# Changing an antibody Fv against a charged helical face of a phage tail assembly protein

A surface that mixes acidic, basic and nonpolar side chains poses an awkward chemical problem, because a binder can hardly cover the hydrophobic groups without also taking water away from the charged ones. The target here, a phage tail assembly protein from Betaproteobacteria (possibly a single domain of it), presented such a surface to an antibody Fv. All structures and outcomes described here were computed, and none was measured.

Target sequence: MTKITLKKPIKTPSGEVKAITLTREPTRRDLKAAQQITSNEEDQVWHMICSLSAEKLTIEDTEELTLADMRQVMDTFRKVSGLGD

Starting design: VH: EVQLVESGGGVVQPGRSLRLSCAASGFRLFFYDMHWVRQAPGKGLEWVAVIIAYINITYYADSVKGRFTISRDNSKSTLYLQMNNLRAEDTAVYYCARPKDKDSPGDYGIITGLEYWGQGTLVTVSS VL: QSVLTQPPSVSAAPGQKVTISCSGSSSNIGGDYVSWYQQLPGTAPKLLIYDYNKRPSGIPDRFSGSKSGTSATLGITGLQTGDEADYYCGTWDSSSNTLVFGGGTKLTVL

Modelled complex:
Amino acid sequence: MTKITLKKPIKTPSGEVKAITLTREPTRRDLKAAQQITSNEEDQVWHMICSLSAEKLTIEDTEELTLADMRQVMDTFRKVSGLGD
Amino acid sequence: EVQLVESGGGVVQPGRSLRLSCAASGFRLFFYDMHWVRQAPGKGLEWVAVIIAYINITYYADSVKGRFTISRDNSKSTLYLQMNNLRAEDTAVYYCARPKDKDSPGDYGIITGLEYWGQGTLVTVSS
Amino acid sequence: QSVLTQPPSVSAAPGQKVTISCSGSSSNIGGDYVSWYQQLPGTAPKLLIYDYNKRPSGIPDRFSGSKSGTSATLGITGLQTGDEADYYCGTWDSSSNTLVFGGGTKLTVL
Repeated sequence: MTKITLKKPIKTPSGEVKAITLTREPTRRDLKAAQQITSNEEDQVWHMICSLSAEKLTIEDTEELTLADMRQVMDTFRKVSGLGD
Repeated sequence: EVQLVESGGGVVQPGRSLRLSCAASGFRLFFYDMHWVRQAPGKGLEWVAVIIAYINITYYADSVKGRFTISRDNSKSTLYLQMNNLRAEDTAVYYCARPKDKDSPGDYGIITGLEYWGQGTLVTVSS
Repeated sequence: QSVLTQPPSVSAAPGQKVTISCSGSSSNIGGDYVSWYQQLPGTAPKLLIYDYNKRPSGIPDRFSGSKSGTSATLGITGLQTGDEADYYCGTWDSSSNTLVFGGGTKLTVL
């Protein structure tokens, strides 16, 4: 379980989100599910992040991230998943 | 293992265009900032451009702004440098380079050193 | 010419120590990490130091880095003839949003 604290909390319809918590490591099943939704690699990663989030984020919620927080989230996902290697 | 291999260099006349490629292997290009660095014969290193991971924001040295475009195709694991309106002072060996992984994911805006370099490709702009 | 200033050359005998300076400003060295590169003749640059004082795997501890204010220093002890090379400092410059290198220092081991 890995928690990413946002520098700038985002507002969602269900409330304010101050952190993104990845509840587990992504699996091959998670990747396949994301690939069935889109061929775009960035979008696949966001789908996986959202599905793993304890905060139950939607893709639309992630559009509210600052670029600095977005980079931190993506860098953390790379480390946790090993997908950058 | 991480490998970077540049190609596309050659001899061109001033005012012409050339596109360089950098084939990346051993890592997924999407996750990393990628740089071009050049070195004129007998001269020092000159940074050219970077494309930022995930969001494709680009930065350029003043000497190439408006003439060069860095881009990438993540599905082909290839970084590009489109060089338009070439000048004699663009003559150099061009390297692609990848930063070292950050020791901490929380390090915003800090670029770690360039750990991996290709062998370089020579561009000669002759008048 | 270079945003970062390095001495053009340094020299010392085998077994001795040298330092190579890199002077910048608050918009680059003063606010960001510094990297050092070794370039042997006819080869691509090799990363020696990152984050101003850390060594990548495989770099011996006789290479060291430090930073004070707007200046950085590369130290090399136990000089070997194989250390003859050009050495460059590099850092991000926040005022221009560019990566900048020093002009390079040629190390001669005599």

Residues are numbered sequentially along each chain, without an antibody numbering scheme, and binder residues are labelled heavy or light.

In the starting model, heavy R28, F30, F31 and Y32 of CDR-H1 covered a patch running from target E41 to the C-terminal loop. Heavy D33 paired with target R71, while heavy Y54 and I55 of CDR-H2 lay against the same target helix. CDR-H3 added salt bridges from heavy D101 to target R78 and from heavy K102 to target D75. Each mutant was compared with the baseline, meaning the best design up to that point.

## Heavy G to S at position 106

Predicted binding was preserved when heavy G was changed to S at position 106. Both residues only grazed target Q72, so the added hydroxyl apparently found little to do. Elsewhere, target R78 traded a hydrogen bond with the heavy F31 backbone for one with heavy Y32. The change was not kept.

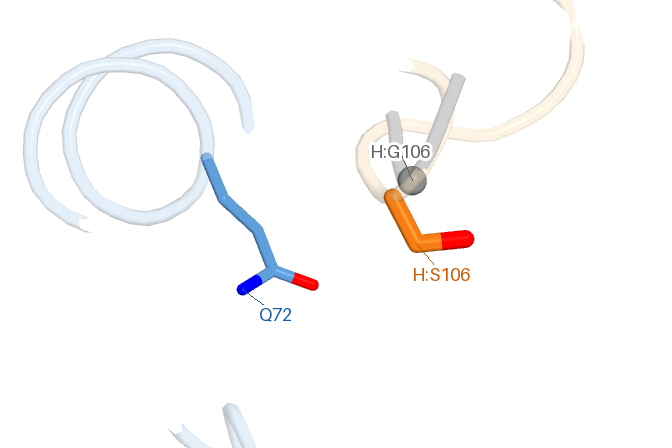
Heavy G to S at position 106 is shown near target Q72, with the old side chain gray, the new one orange and target residues blue. In every panel, a dashed line is a polar contact in that particular model; the description keeps to bonds found in a majority of the models.

## Light P to L at position 56

Changing light P to L at position 56 was predicted to leave the binder about as potent as the baseline. This CDR-L2 position had no stable contact with the target with either side chain, although target R78 switched partners as before. The starting design remained the baseline.

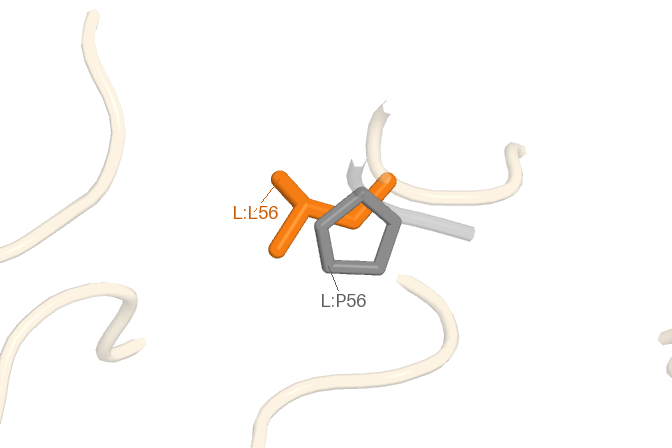
Light P to L at position 56 is shown, with no target residue close enough to draw.

## Heavy T to S at position 112

The mutant with heavy T to S at position 112 roughly matched the baseline in predicted affinity. Neither residue engaged the target, so the lost methyl group probably mattered little. The switch at target R78 recurred, suggesting two nearly equivalent arrangements of that side chain. This change was also set aside.

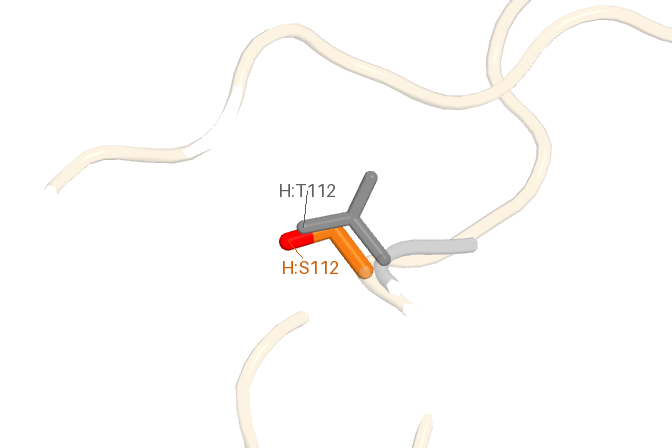
Heavy T to S at position 112 is shown, with no target residue within drawing range.

## Heavy Y to V at position 54

Introduced into the baseline, heavy Y to V at position 54 produced a large loss in predicted binding. The tyrosine had rested against target R71, M74 and D75 and hydrogen-bonded to D75. The mutant could not be placed reliably on the target and was discarded. Valine, short and without a hydroxyl, presumably could supply neither the broad packing nor the polar contact.

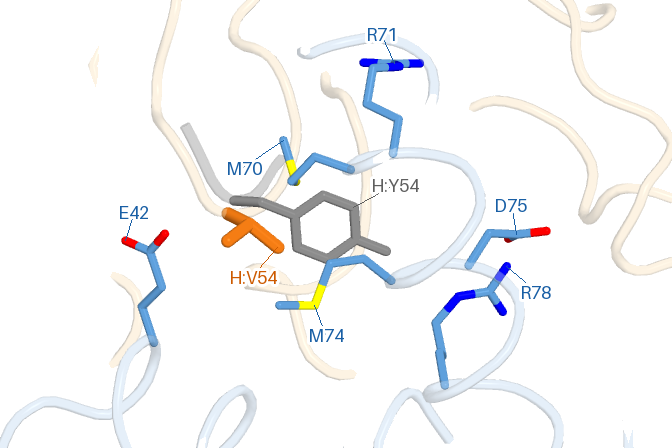
Heavy Y to V at position 54 is shown among target E42, M70, R71, M74, D75 and R78.

## Heavy I to E at position 52 and Y to E at position 108

With heavy I to E at position 52 and Y to E at position 108, predicted binding improved. Heavy I52 had only brushed target R71, whereas E52 formed a salt bridge with it. Heavy Y108 had leaned on target Q72, while E108 had no stable partner in this model. Target R78 again moved its hydrogen bond to heavy Y32. The new charge pair may have helped, but neither change was tested alone. Both entered the baseline.

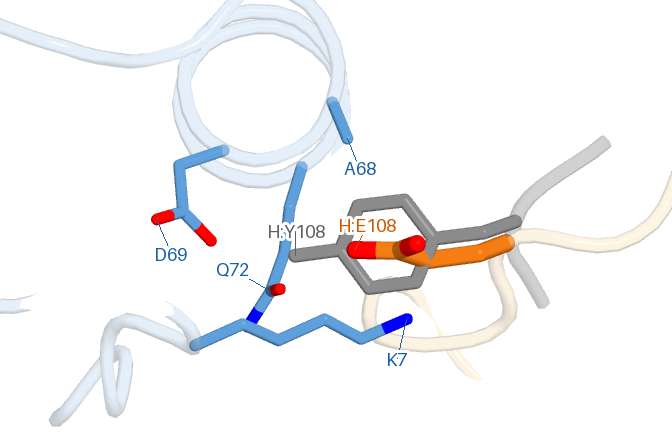
Heavy Y to E at position 108 is shown with target K7, A68, D69 and Q72.

## Heavy F to E at position 31

Changing heavy F to E at position 31 rendered the binder far less potent in the prediction. The ring had been nestled among target V45, R78, L83 and G84, and no dependable complex emerged without it. Despite the nearby arginine, this largely nonpolar niche probably could not repay the cost of desolvating a carboxylate. Phenylalanine was retained.

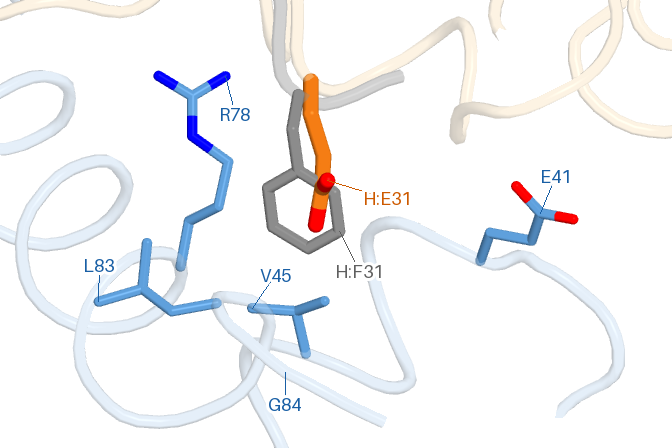
Heavy F to E at position 31 is shown with target E41, V45, R78, L83 and G84.

## Heavy G to N at position 109

The mutant with heavy G to N at position 109 gained predicted affinity and became the baseline. Neither residue held a lasting contact with the target, so the contacts did not explain the gain. Replacing glycine may have restrained CDR-H3, though this was conjecture.

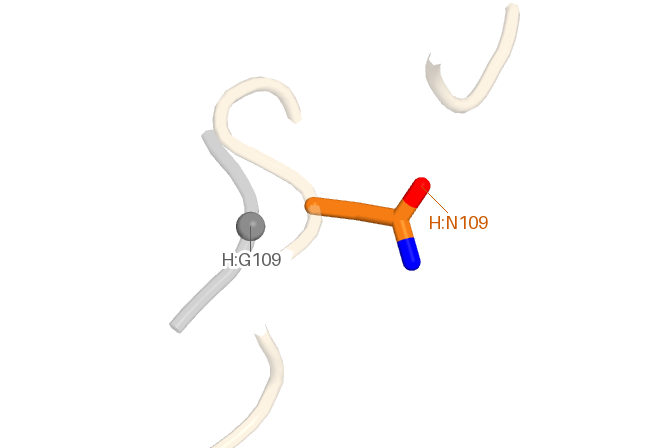
Heavy G to N at position 109 is shown, with no target residue near enough to appear.

## Heavy R to N at position 28 and Y to G at position 54

Introduced together, heavy R to N at position 28 and Y to G at position 54 caused a large loss in modelled binding. Heavy R28 had formed a salt bridge with target E41 and hydrogen bonds to the backbone of target L83 and G84. Heavy Y54 had spanned target M70, R71, M74 and D75. No trustworthy binding mode remained, and the pair was dropped. Since replacing the tyrosine alone had already been costly, the arginine's share was unknown.

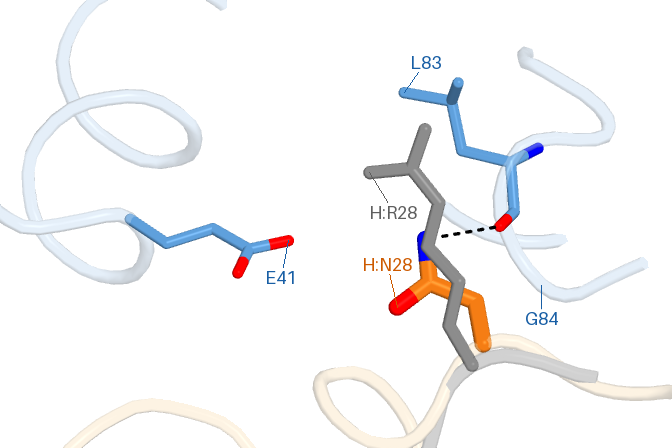
Heavy R to N at position 28 is shown beside target E41, L83 and G84.

## Heavy F to I at position 31 and Y to F at position 32

Under heavy F to I at position 31 and Y to F at position 32, predicted binding was severely impaired. Heavy F31 had pressed against target R78, L83 and G84, and heavy Y32 had hydrogen-bonded to target R78 and D85. The mutant's placement was too uncertain to assign contacts. Hydrophobicity alone seemed insufficient here, although the missing ring and missing hydroxyl could not be told apart as causes. Neither change was kept.

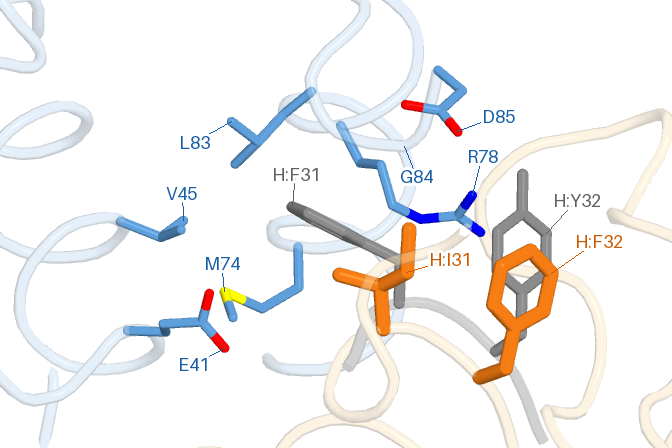
Heavy F to I at position 31 and Y to F at position 32 are shown with target residues including R78, L83, G84 and D85.

## Heavy Y to F at position 54

Changing heavy Y to F at position 54 was predicted to make the binder far less potent. The ring still lay on target R71, M74 and D75, but it lost contact with target M70, and the hydrogen bonds to the side chain and backbone of target D75 disappeared. Because only the hydroxyl had been removed, that group appeared to be an important anchor. Tyrosine stayed in the baseline.

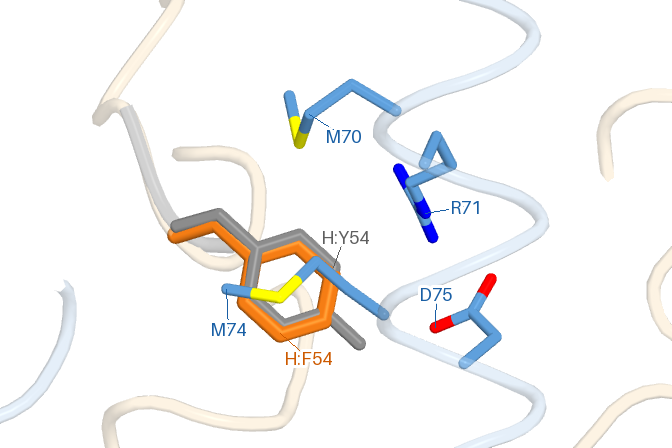
Heavy Y to F at position 54 is shown against target M70, R71, M74 and D75.

## Heavy D to A at position 101 and G to S at position 106

The mutant with heavy D to A at position 101 and G to S at position 106 showed a large gain in predicted affinity, and both changes were carried forward. Heavy D101 had formed salt bridges with target R78 and K79, whereas A101 scarcely reached R78. Heavy G106 had made a backbone hydrogen bond to target K7, whereas S106 only skimmed target Q72.

Around them, heavy F31 gained packing against target F77, heavy D103 replaced K102 in making a backbone hydrogen bond to target K79, and heavy Y32 lost its bond to target R78. Removing the carboxylate may have let the loops settle more favorably. The serine had been neutral earlier, but in a different background, so the alanine could not be given sole credit.

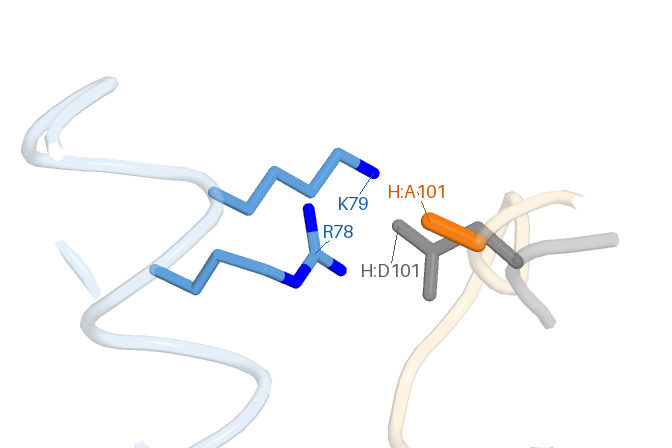
Heavy D to A at position 101 is shown beside target R78 and K79.

## Heavy I to T at position 55 and K to P at position 102

Introduced into the baseline, heavy I to T at position 55 and K to P at position 102 produced a loss in predicted binding. Isoleucine had covered target L67 and M70, which threonine only grazed, and heavy Y54 also lost its packing against target M70. At heavy position 102, lysine had lightly touched target R78, and proline did the same to D75 and R78. Poorer hydrophobic coverage or a constrained backbone could have been responsible. The pair was rejected.

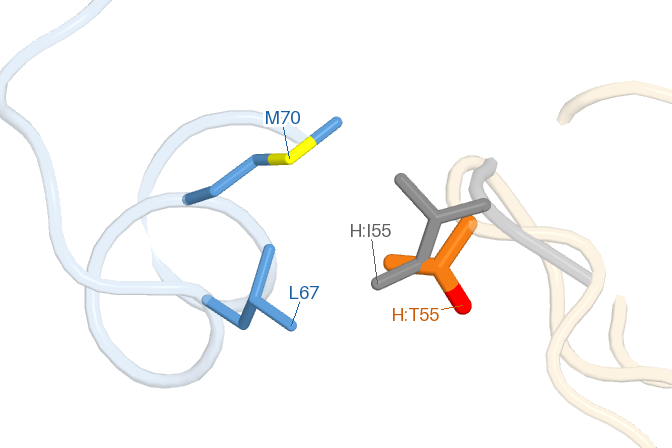
Heavy I to T at position 55 is shown next to target L67 and M70.

## Heavy F to E at position 31 and E to V at position 108

With heavy F to E at position 31 and E to V at position 108, computed binding was greatly impaired. In the baseline, heavy F31 sat among target F77, R78, L83 and G84, and heavy E108 had by now acquired a salt bridge with target K7. The mutant gave no reliable complex and was discarded. This echoed the earlier glutamate at heavy position 31 and left the valine's effect unresolved.

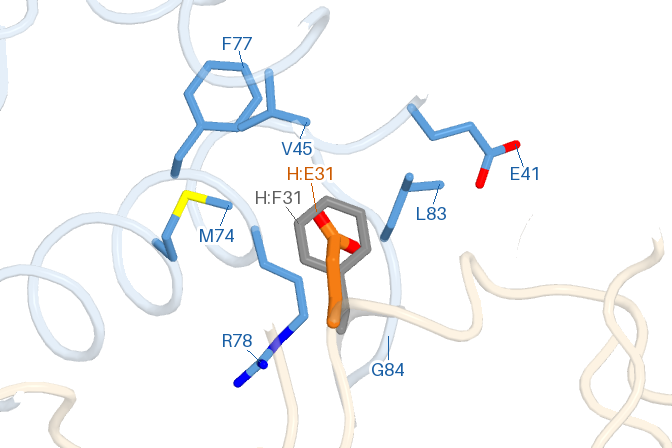
Heavy F to E at position 31 is shown with target residues including V45, F77, R78, L83 and G84.

## Heavy E to Q at position 52 and I to L at position 55

Changing heavy E to Q at position 52 and I to L at position 55 left predicted potency about equal, and the baseline stood. Glutamine gave up the salt bridge with target R71, while leucine maintained the packing against target L67 and M70. That salt bridge therefore seemed dispensable, unless the leucine compensated for its loss.

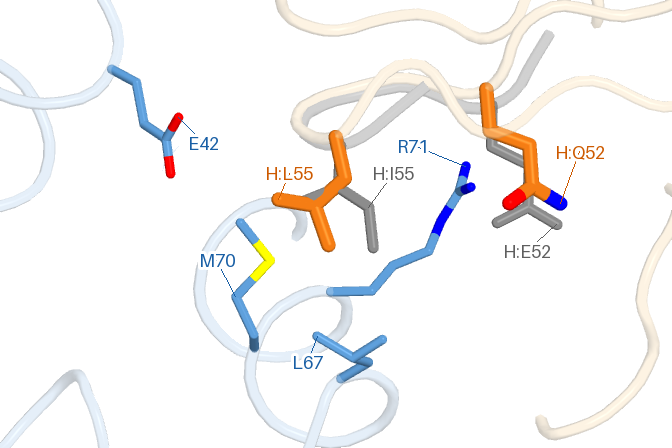
Heavy E to Q at position 52 and I to L at position 55 are shown with target E42, L67, M70 and R71.

## Heavy Y to Q at position 32 and D to K at position 33

The mutant with heavy Y to Q at position 32 and D to K at position 33 suffered a large loss of predicted affinity. Heavy Y32 had lain against target R78 and G84 and hydrogen-bonded to D85, whereas glutamine made only a hydrogen bond to the target G84 backbone. The salt bridge from heavy D33 to target R71 vanished, lysine found no partner, and heavy R28 lost its hold on target G84. Charge repulsion and reduced aromatic packing were both plausible causes. Neither change was adopted.

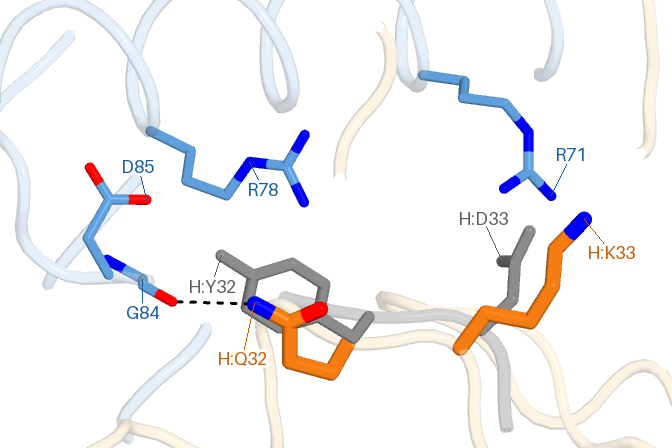
Heavy Y to Q at position 32 and D to K at position 33 are shown with target R71, R78, G84 and D85.

## Heavy R to Y at position 98 and A to D at position 101

Introduced together, heavy R to Y at position 98 and A to D at position 101 produced a large loss in predicted binding and were not kept. Heavy R98 had made marginal contact with target D85, and tyrosine made no stable contact. Aspartate restored the salt bridges with target R78 and K79, but heavy F31 left target F77, and the backbone hydrogen bond to target K79 returned from heavy D103 to K102. This reversal supported the inference that aspartate favored a poorer arrangement, although the change at position 98 may also have contributed.

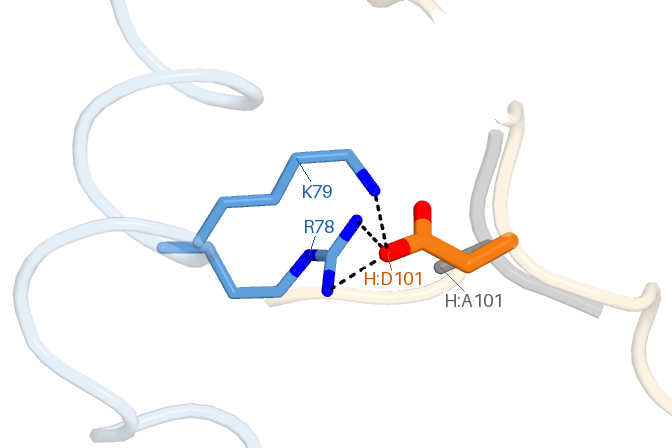
Heavy A to D at position 101 is shown beside target R78 and K79.

## The resulting design and the preferences of the site

The best design carried heavy I to E at position 52, D to A at position 101, G to S at position 106, Y to E at position 108 and G to N at position 109. It was predicted to bind far better than the starting design, and its interface was modelled with confidence.

Final design: VH: EVQLVESGGGVVQPGRSLRLSCAASGFRLFFYDMHWVRQAPGKGLEWVAVIEAYINITYYADSVKGRFTISRDNSKSTLYLQMNNLRAEDTAVYYCARPKAKDSPSDENIITGLEYWGQGTLVTVSS VL: QSVLTQPPSVSAAPGQKVTISCSGSSSNIGGDYVSWYQQLPGTAPKLLIYDYNKRPSGIPDRFSGSKSGTSATLGITGLQTGDEADYYCGTWDSSSNTLVFGGGTKLTVL

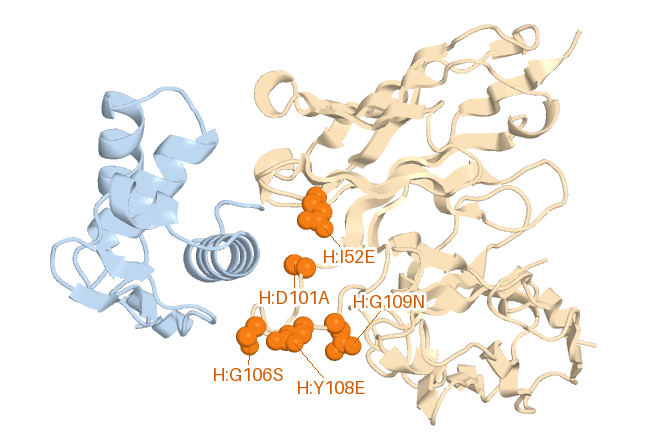
The whole final complex is shown with the target pale blue, the binder pale orange and side chains that differ from the start as orange spheres.

The predictions favored an interface built on heavy F31, with its ring among target F77, R78, L83 and G84, and heavy Y54, with its ring along the helix and its hydroxyl at target D75. Paired changes gave less direct support for an aliphatic residue at heavy position 55 over target L67 and M70, an acid at heavy 33 facing target R71, and heavy R28 and Y32 along the target's C-terminal loop. Heavy position 52 appeared to accept glutamate or glutamine. In CDR-H3, the predictions favored asparagine at heavy 109 and a small, neutral alanine at heavy 101, accompanied by heavy S106 and E108.

They disfavored an acid at heavy position 31 and every tested replacement of heavy Y54, even phenylalanine. Less certainly, they disfavored a positive charge at heavy 33, a small polar residue at heavy 55 and aspartate at heavy 101. On this charged surface, additional salt bridges were a poorer guide to predicted binding than well-seated aromatic rings and their accompanying hydrogen bonds.